Interviewer: How does a binder grip a helical surface where exposed leucines, a phenylalanine and a methionine lie among charged side chains? That is the problem posed by ribosomal protein uL29 of Acidithiobacillus ferrooxidans.

The target sequence: MKAQAVQKLDLAGCQAQLLVLLEEQFRLRMQHATGQLAKTSRLRTVRRDIARVRTAITVKKEAHS

The starting 85-residue minibinder: MLTPEQIAEVLEIILDEIKELKDLIDEIADADDDDDDGKFLKKQAKALKAFLKGVAYYLFKRAQGGGDDEETKDLLSKIRKLVNQ

Here is the predicted structure of the unmutated complex.
């Protein structure tokens, strides 16, 4: 996910994206734990995207105060 | 199918996801001010959390018959605590 796309989302949009990413991370971790995940690089990408979206949520909340 | 080690790892993954969903739900509640999108997202997160708690409890029950190691017992204790929140 690109930083520009995250910046265009409002707070609710960022939170919705976070839920989508959390679901994807869960699926990937489950696949990895059961020996079914061929591409571990996607786990790293999803973890990075989660961190980016969480930061954006924090920034948007603080800008509201 | 799943080994005791795999069951313990799967339970840990589920517990981590439940914690992350709880954090998101709490975060949305702070922003919920007549926002219909926030209310809908909160319901989705709560539904997923409830589903995962059920799965964790099911796996916890299955693991009770198989694990004597300290890692499994510790994980089962953490699951019991989360299920009772």
């Amino acid at each position: 996910m690109k930083a520009q796309a995250v910046q265009k989302l409002d707070l609710a949009g960022c939170q919705a994206q976070l839920l989508v990413l959390l679901e994807e991370q869960f699926r990937l971790r489950m696949q990895h734990a059961t020996g079914q995940l061929a591409k571990t690089s996607r786990l790293r990408t999803v973890r990075r995207d989660i961190a980016r979206v969480r930061t954006a949520i924090t920034v948007k909340k603080e800008a509201h105060s | 199918m799943l080994t005791p080690e795999q069951i313990a790892e799967v339970l840990e993954i589920i517990l981590d996801e439940i914690k992350e969903l709880k954090d998101l739900i709490d975060e949305i509640a702070d922003a919920d001010d007549d926002d219909d999108d926030g209310k809908f997202l909160k319901k989705q997160a709560k539904a997923l959390k409830a589903f995962l708690k059920g799965v964790a409890y099911y796996l916890f029950k299955r693991a009770q018959g198989g694990g004597d190691d300290e890692e499994t017992k510790d994980l089962l204790s953490k699951i019991r605590k989360l299920v009772n929140q």

Designer: It has to cover the greasy groups while accommodating the charges. Binder helix 1 runs along the target's Leu19, Leu22, Phe26 and Met30, with support from helix 2. All structures and binding effects here are computed, judged from a model's assessment of the interface rather than measured.

Interviewer: What happens with the binder mutations p.Leu24Ile, p.Leu41Tyr and p.Ala45Glu?

Designer: A large predicted loss. In the parent, meaning the best design so far, Leu24 of helix 1 and Leu41 of helix 2 both cover the target's Gln15 and Leu19, which Ala45 grazes at Leu19. The variant has no reliable pose, so crowding or charge near that leucine is only a possible cause.

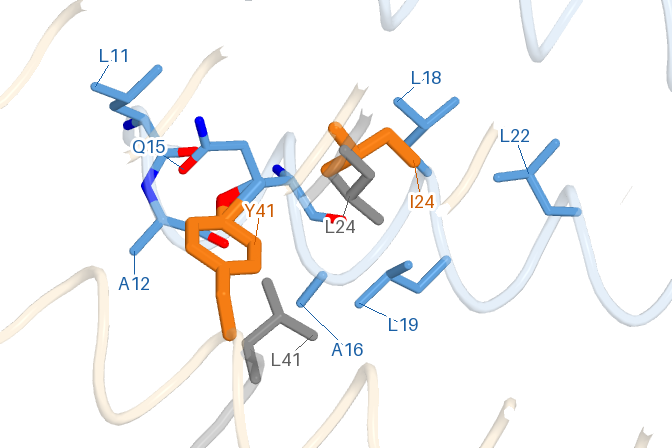
Binder mutations p.Leu41Tyr and p.Leu24Ile near target Gln15 and Leu19, with old side chains gray, new ones orange and target residues blue. The close-ups each come from a single predicted structure, whose polar contacts are dashed; the description keeps to bonds found in a majority of the models.

Interviewer: And p.Gln6Glu, p.Glu9Phe and p.Leu41Pro?

Designer: This variant comes out far behind in the prediction. In helix 1, Phe9 keeps the contact with target Ala33, while Glu6 loses a faint one. Pro41 still meets target Gln15 and Ala16 but leaves Leu19. Lacking a backbone NH, proline may also disturb helix 2.

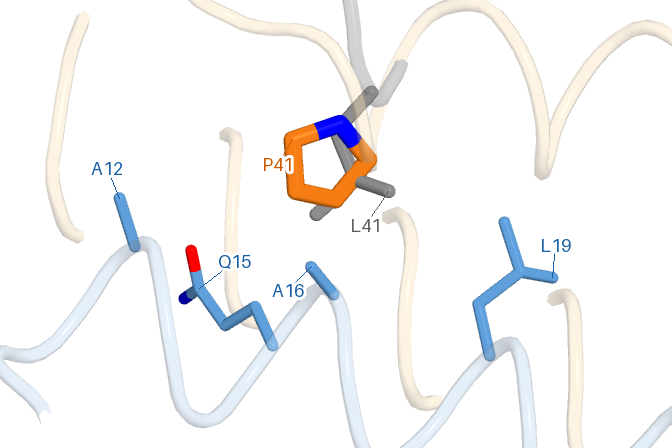
Mutation p.Leu41Pro beside target Gln15, Ala16 and Leu19.

Interviewer: What about p.Gln6Met, p.Glu17Asp and p.Glu20Phe?

Designer: It is a much poorer predicted binder. The parent's Glu17 and Glu20, midway along helix 1, lie against target Leu22, with Glu17 also reaching Phe26. The variant cannot be placed with confidence, so contacts don't reveal which mutation matters.

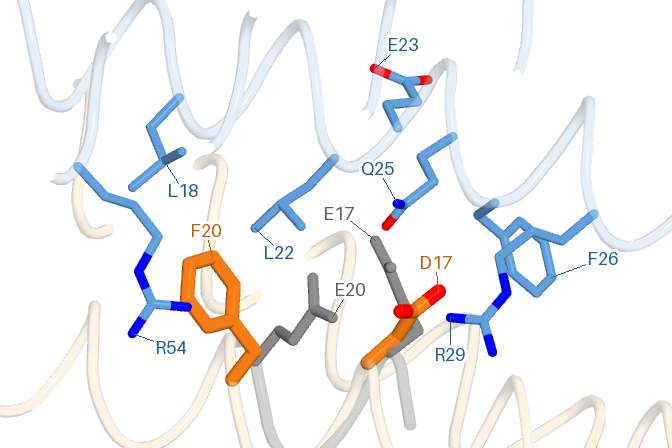
Mutations p.Glu20Phe and p.Glu17Asp near target Leu22, Phe26 and Arg54.

Interviewer: How do p.Ile13Ala, p.Glu17Tyr and p.Ala31Ser fare?

Designer: They give a predicted gain and form the new parent. Tyr17 keeps target Leu22 and Phe26 and adds Glu23; a ring plausibly covers this greasy patch better than an acid. Ala13 gives up target Met30 but retains Phe26 and Arg29, while loop residue Ser31 makes only glancing contacts. No single mutation can take the credit.

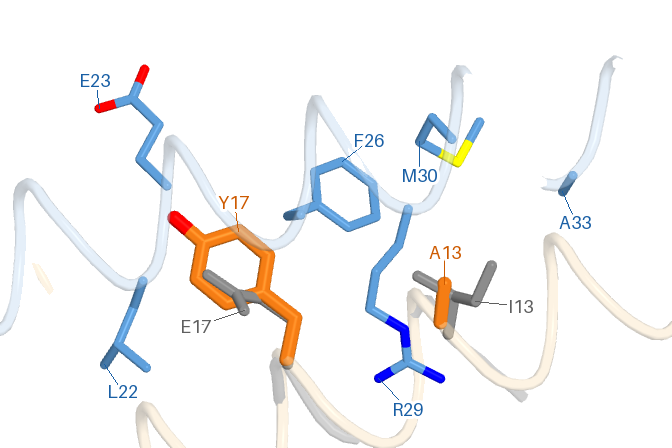
Mutations p.Glu17Tyr and p.Ile13Ala facing target Leu22, Phe26 and Arg29.

Interviewer: From there, p.Ala13Met and p.Glu20Gln?

Designer: A predicted loss. Met13 reaches target Met30 and Ala33 but leaves Phe26. This parent's Glu20 forms a salt bridge with target Arg54, which neutral Gln20 replaces with hydrogen bonds to Gln25 and Arg54. Losing either the ring contact or the charge pairing could be responsible.

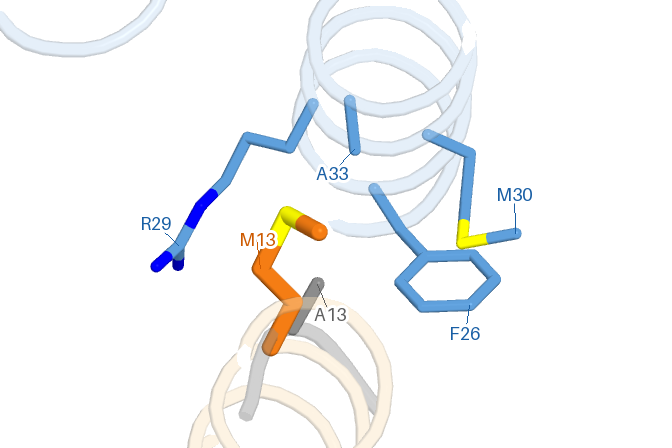
Mutation p.Ala13Met near target Phe26, Arg29, Met30 and Ala33.

Interviewer: What of p.Glu12Pro, p.Asp16Asn and p.Leu24Ile?

Designer: The prediction puts them far behind. No dependable pose emerges, but proline may distort helix 1, and Asn16 lacks the charge that pairs Asp16 with target Arg29. Both variants with Ile24 lose their pose, though its companions prevent a verdict on it.

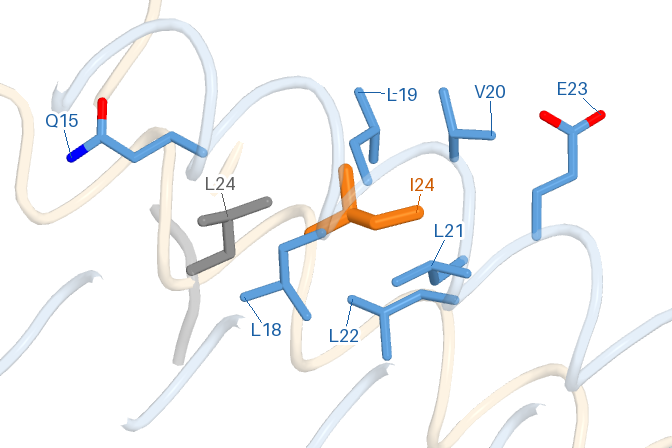
Mutation p.Leu24Ile near target Gln15 and Leu19, with the variant overlaid on the parent's pose.

Interviewer: And p.Glu20Trp with p.Ser31Glu?

Designer: That pair makes a poorer predicted binder. Trp20 rests against target Leu22 and Arg54 but cannot form the salt bridge, and Glu31 loses serine's light contacts. Extra bulk seems not to replace charge at position 20, though the loop mutation may contribute.

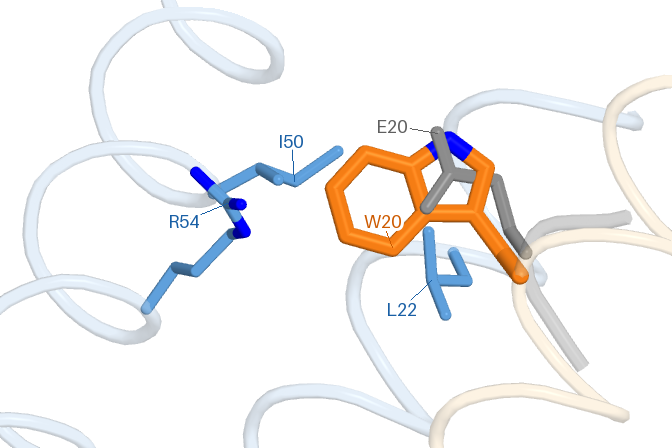
Mutation p.Glu20Trp beside target Leu22 and Arg54.

Interviewer: What do p.Glu9Arg, p.Leu21Phe and p.Ser31Gly do?

Designer: They bring a large predicted loss. In helix 1, Leu21 only skims target Leu19, whereas Phe21 engages Leu22, Gln25 and Ile50 in a shifted pose. Arg9 hardly reaches target Ala33, Gly31 has no stable contact, and Ala13 leaves Phe26 and Arg29. The ring may gain its contacts at the expense of the original fit.

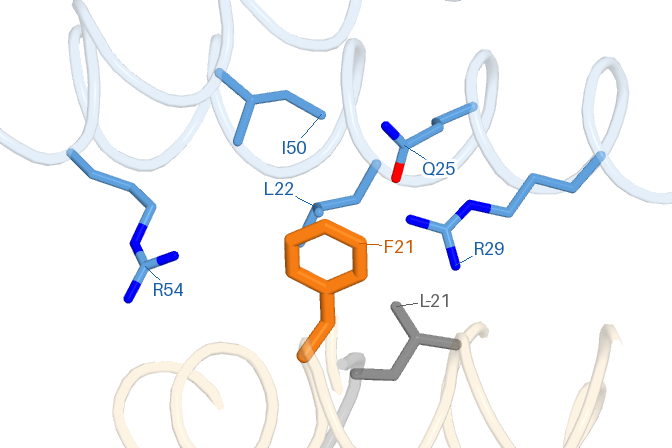
Mutation p.Leu21Phe near target Leu22, Gln25 and Ile50, with the old binder overlaid on the new pose.

Interviewer: How about p.Val10Met and p.Glu20Asp?

Designer: This is a better predicted binder, and it becomes the parent. Met10, early in helix 1, lies on target Met30 as valine did, and Asp20 keeps Leu22 and the Arg54 salt bridge. With the partners unchanged, contacts don't explain the gain, though flexible methionine or a shorter acid might fit more closely.

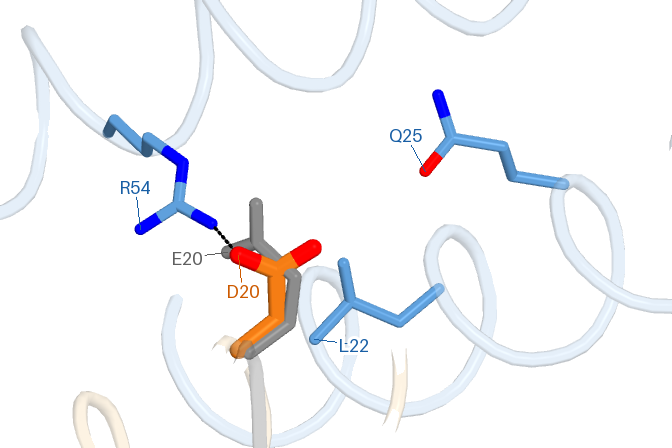
Mutation p.Glu20Asp near target Leu22 and Arg54.

Interviewer: Then p.Ala13Gly and p.Leu41Lys?

Designer: They come out behind in the prediction. Gly13 only brushes target Phe26 and Arg29, and glycine tends to loosen helices. Lys41 keeps target Ala16 but loses Gln15, as does binder Ile28, while Glu27 loses its hydrogen bond there. Both positions may need compact nonpolar side chains.

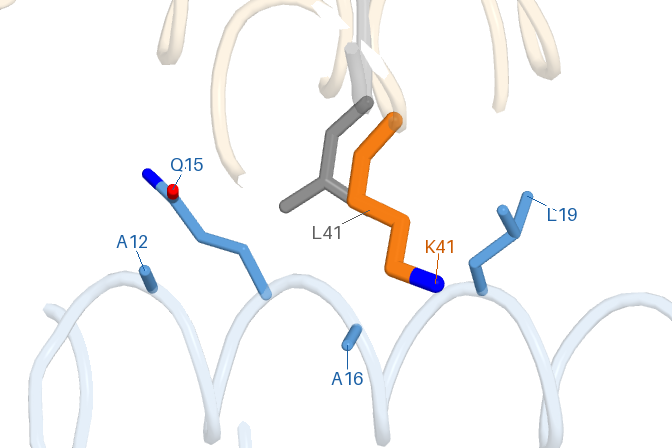
Mutation p.Leu41Lys near target Gln15 and Ala16.

Interviewer: What follows from p.Asp30Thr, p.Gly38Ala and p.Leu41Val?

Designer: A predicted gain, so all are carried forward. At the end of helix 1, Thr30 hydrogen-bonds to target Lys61, which aspartate scarcely reached. In helix 2, Ala38 lightly meets target Ala12 and Gln15, and may steady the helix. Val41 holds Gln15 and Ala16 and recovers Leu19, which this parent's leucine had left. Their contributions can't be separated.

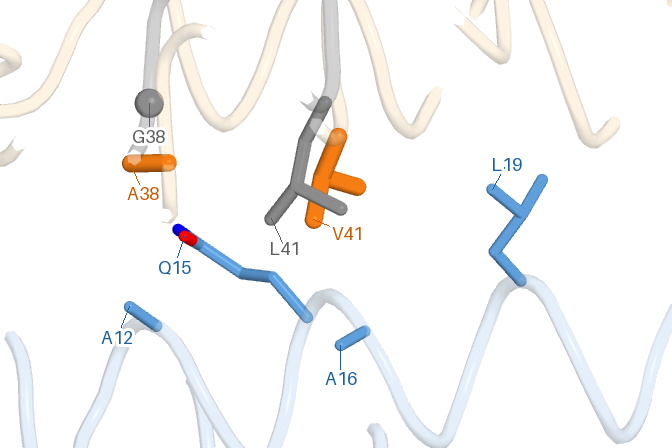
Mutations p.Leu41Val and p.Gly38Ala facing target Ala12, Gln15, Ala16 and Leu19.

Interviewer: And p.Ile7Lys, p.Met10Ile and p.Ile14Ala?

Designer: The result is a far poorer predicted binder. Ile10 trades target Met30 for Ala33, and Ala14 still meets Phe26 but offers less surface. Position 7 has no lasting target contact either way. Further along helix 1, Thr30 loses its bond to target Lys61, suggesting that the disturbance spreads.

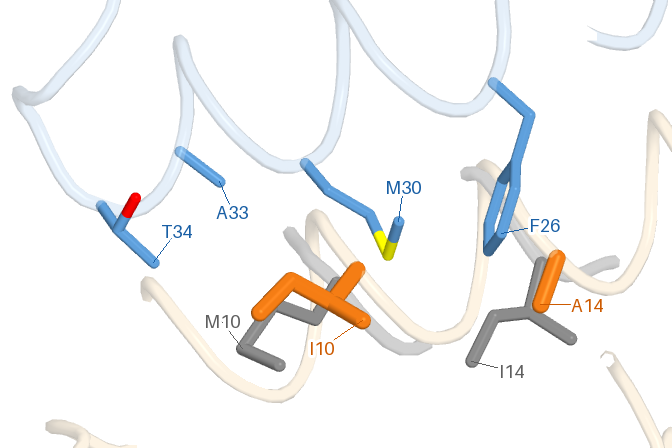
Mutations p.Met10Ile and p.Ile14Ala near target Phe26, Met30 and Ala33.

Interviewer: Where do p.Gln6Val, p.Ala13Val and p.Ile28Gln land?

Designer: Behind the parent in the prediction. Val6 cannot make Gln6's hydrogen bond to the backbone of target Ala33. Val13 adds target Met30, and Gln28 adds a hydrogen bond to Gln15, but binder Leu24 leaves Gln15 and Glu27 loses its bond to it. The new contacts apparently don't repay those lost.

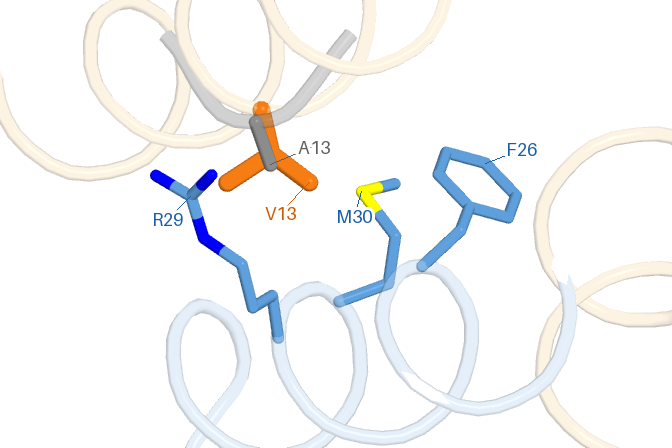
Mutation p.Ala13Val beside target Phe26, Arg29 and Met30.

Interviewer: What about p.Asp74Ser and p.Asn84Ala?

Designer: Predicted binding is essentially unchanged, and the parent stays. Both positions sit in helix 3, without persistent target contact before or after, which probably explains the indifference.

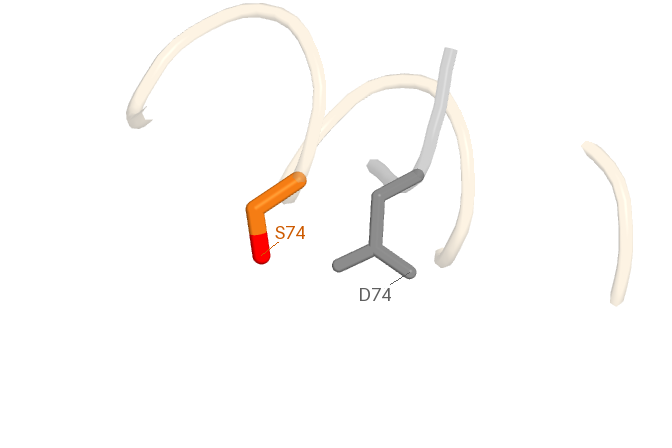
Mutation p.Asp74Ser, with the old binder overlaid on the new pose and no target residue close enough to draw.

Interviewer: And p.Glu27Asp, p.Thr30Ser and p.Asp69Gln?

Designer: About level in the prediction, so the parent is retained. Asp27 no longer packs against target Gln15 or Ile57 but keeps the Gln15 hydrogen bond and the Lys61 salt bridge. Ser30 still bonds to Lys61, and loop position 69 stays clear of the target. Preserving the acid and hydroxyl appears sufficient.

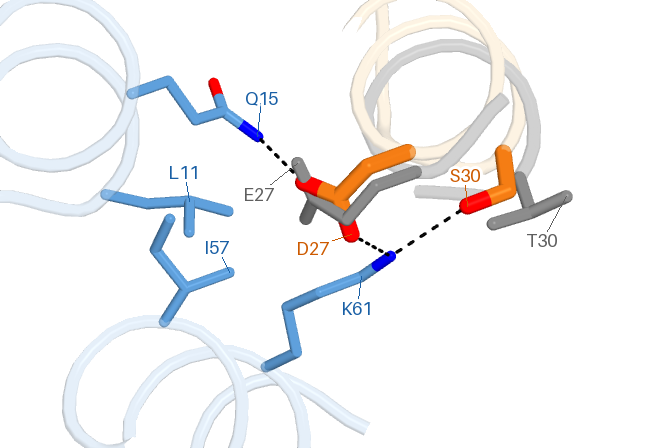
Mutations p.Glu27Asp and p.Thr30Ser near target Gln15, Ile57 and Lys61.

Interviewer: How do p.Asp20Tyr, p.Glu27Arg and p.Ser31Pro compare?

Designer: They amount to a large predicted loss. Tyr20 keeps target Leu22 but forfeits the Arg54 salt bridge. Arg27 loses the bridge to Lys61 and brings positive charge near Arg54, while Pro31 loses contact. Binder Asp23 now pairs with Arg54, but that seemingly cannot make up for removing both acids.

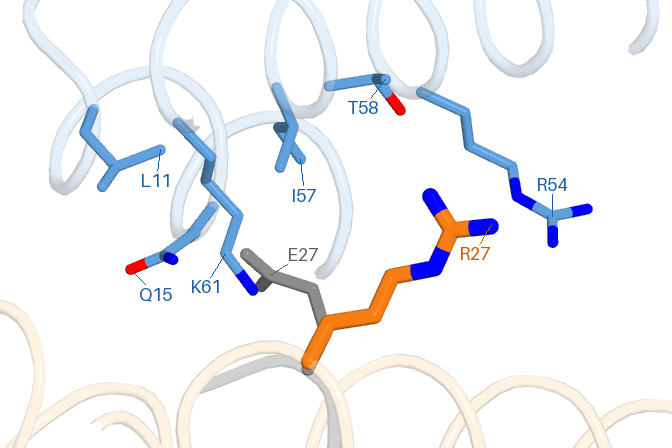
Mutation p.Glu27Arg near target Arg54 and Lys61.

Interviewer: Which design is best overall?

Designer: The parent made with p.Asp30Thr, p.Gly38Ala and p.Leu41Val, which also carries p.Val10Met, p.Ile13Ala, p.Glu17Tyr, p.Glu20Asp and p.Ala31Ser. It is a far better predicted binder than the start, with a confidently modelled interface.

Its sequence: MLTPEQIAEMLEAILDYIKDLKDLIDEIATSDDDDDDAKFVKKQAKALKAFLKGVAYYLFKRAQGGGDDEETKDLLSKIRKLVNQ

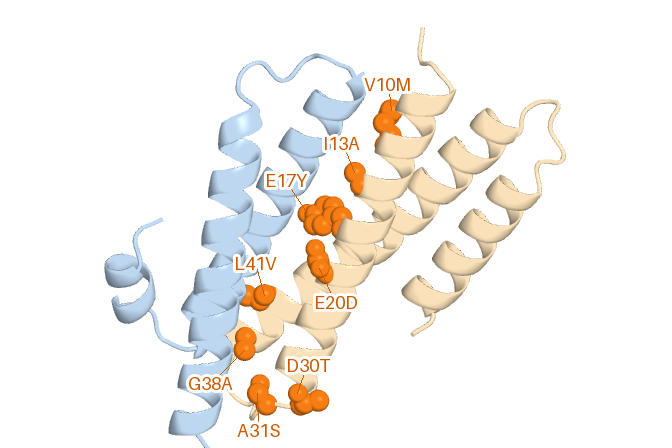
The final complex, with the target pale blue, the binder pale orange and side chains that differ from the start as orange spheres.

Interviewer: So what does this target want from a binder?

Designer: The predictions favor a nonpolar core flanked by acids, although every variant combines mutations, so individual preferences are inferences. Binder Met10 covers target Met30, while small Ala13, Ile14, aromatic Tyr17 and Leu52 gather around Phe26. Leu24 and compact Val41 cover target Gln15 and Leu19.

Around that core, they favor acids at binder positions 16, 20 and 27, facing target Arg29, Arg54 and Lys61, with a hydroxyl at 30 for Lys61 and Gln6 bonding to the Ala33 backbone. They argue against removing or reversing those charges, putting proline in the contacting helices, replacing Ala13 with glycine or something larger, and adding a ring at 21 that may shift the pose.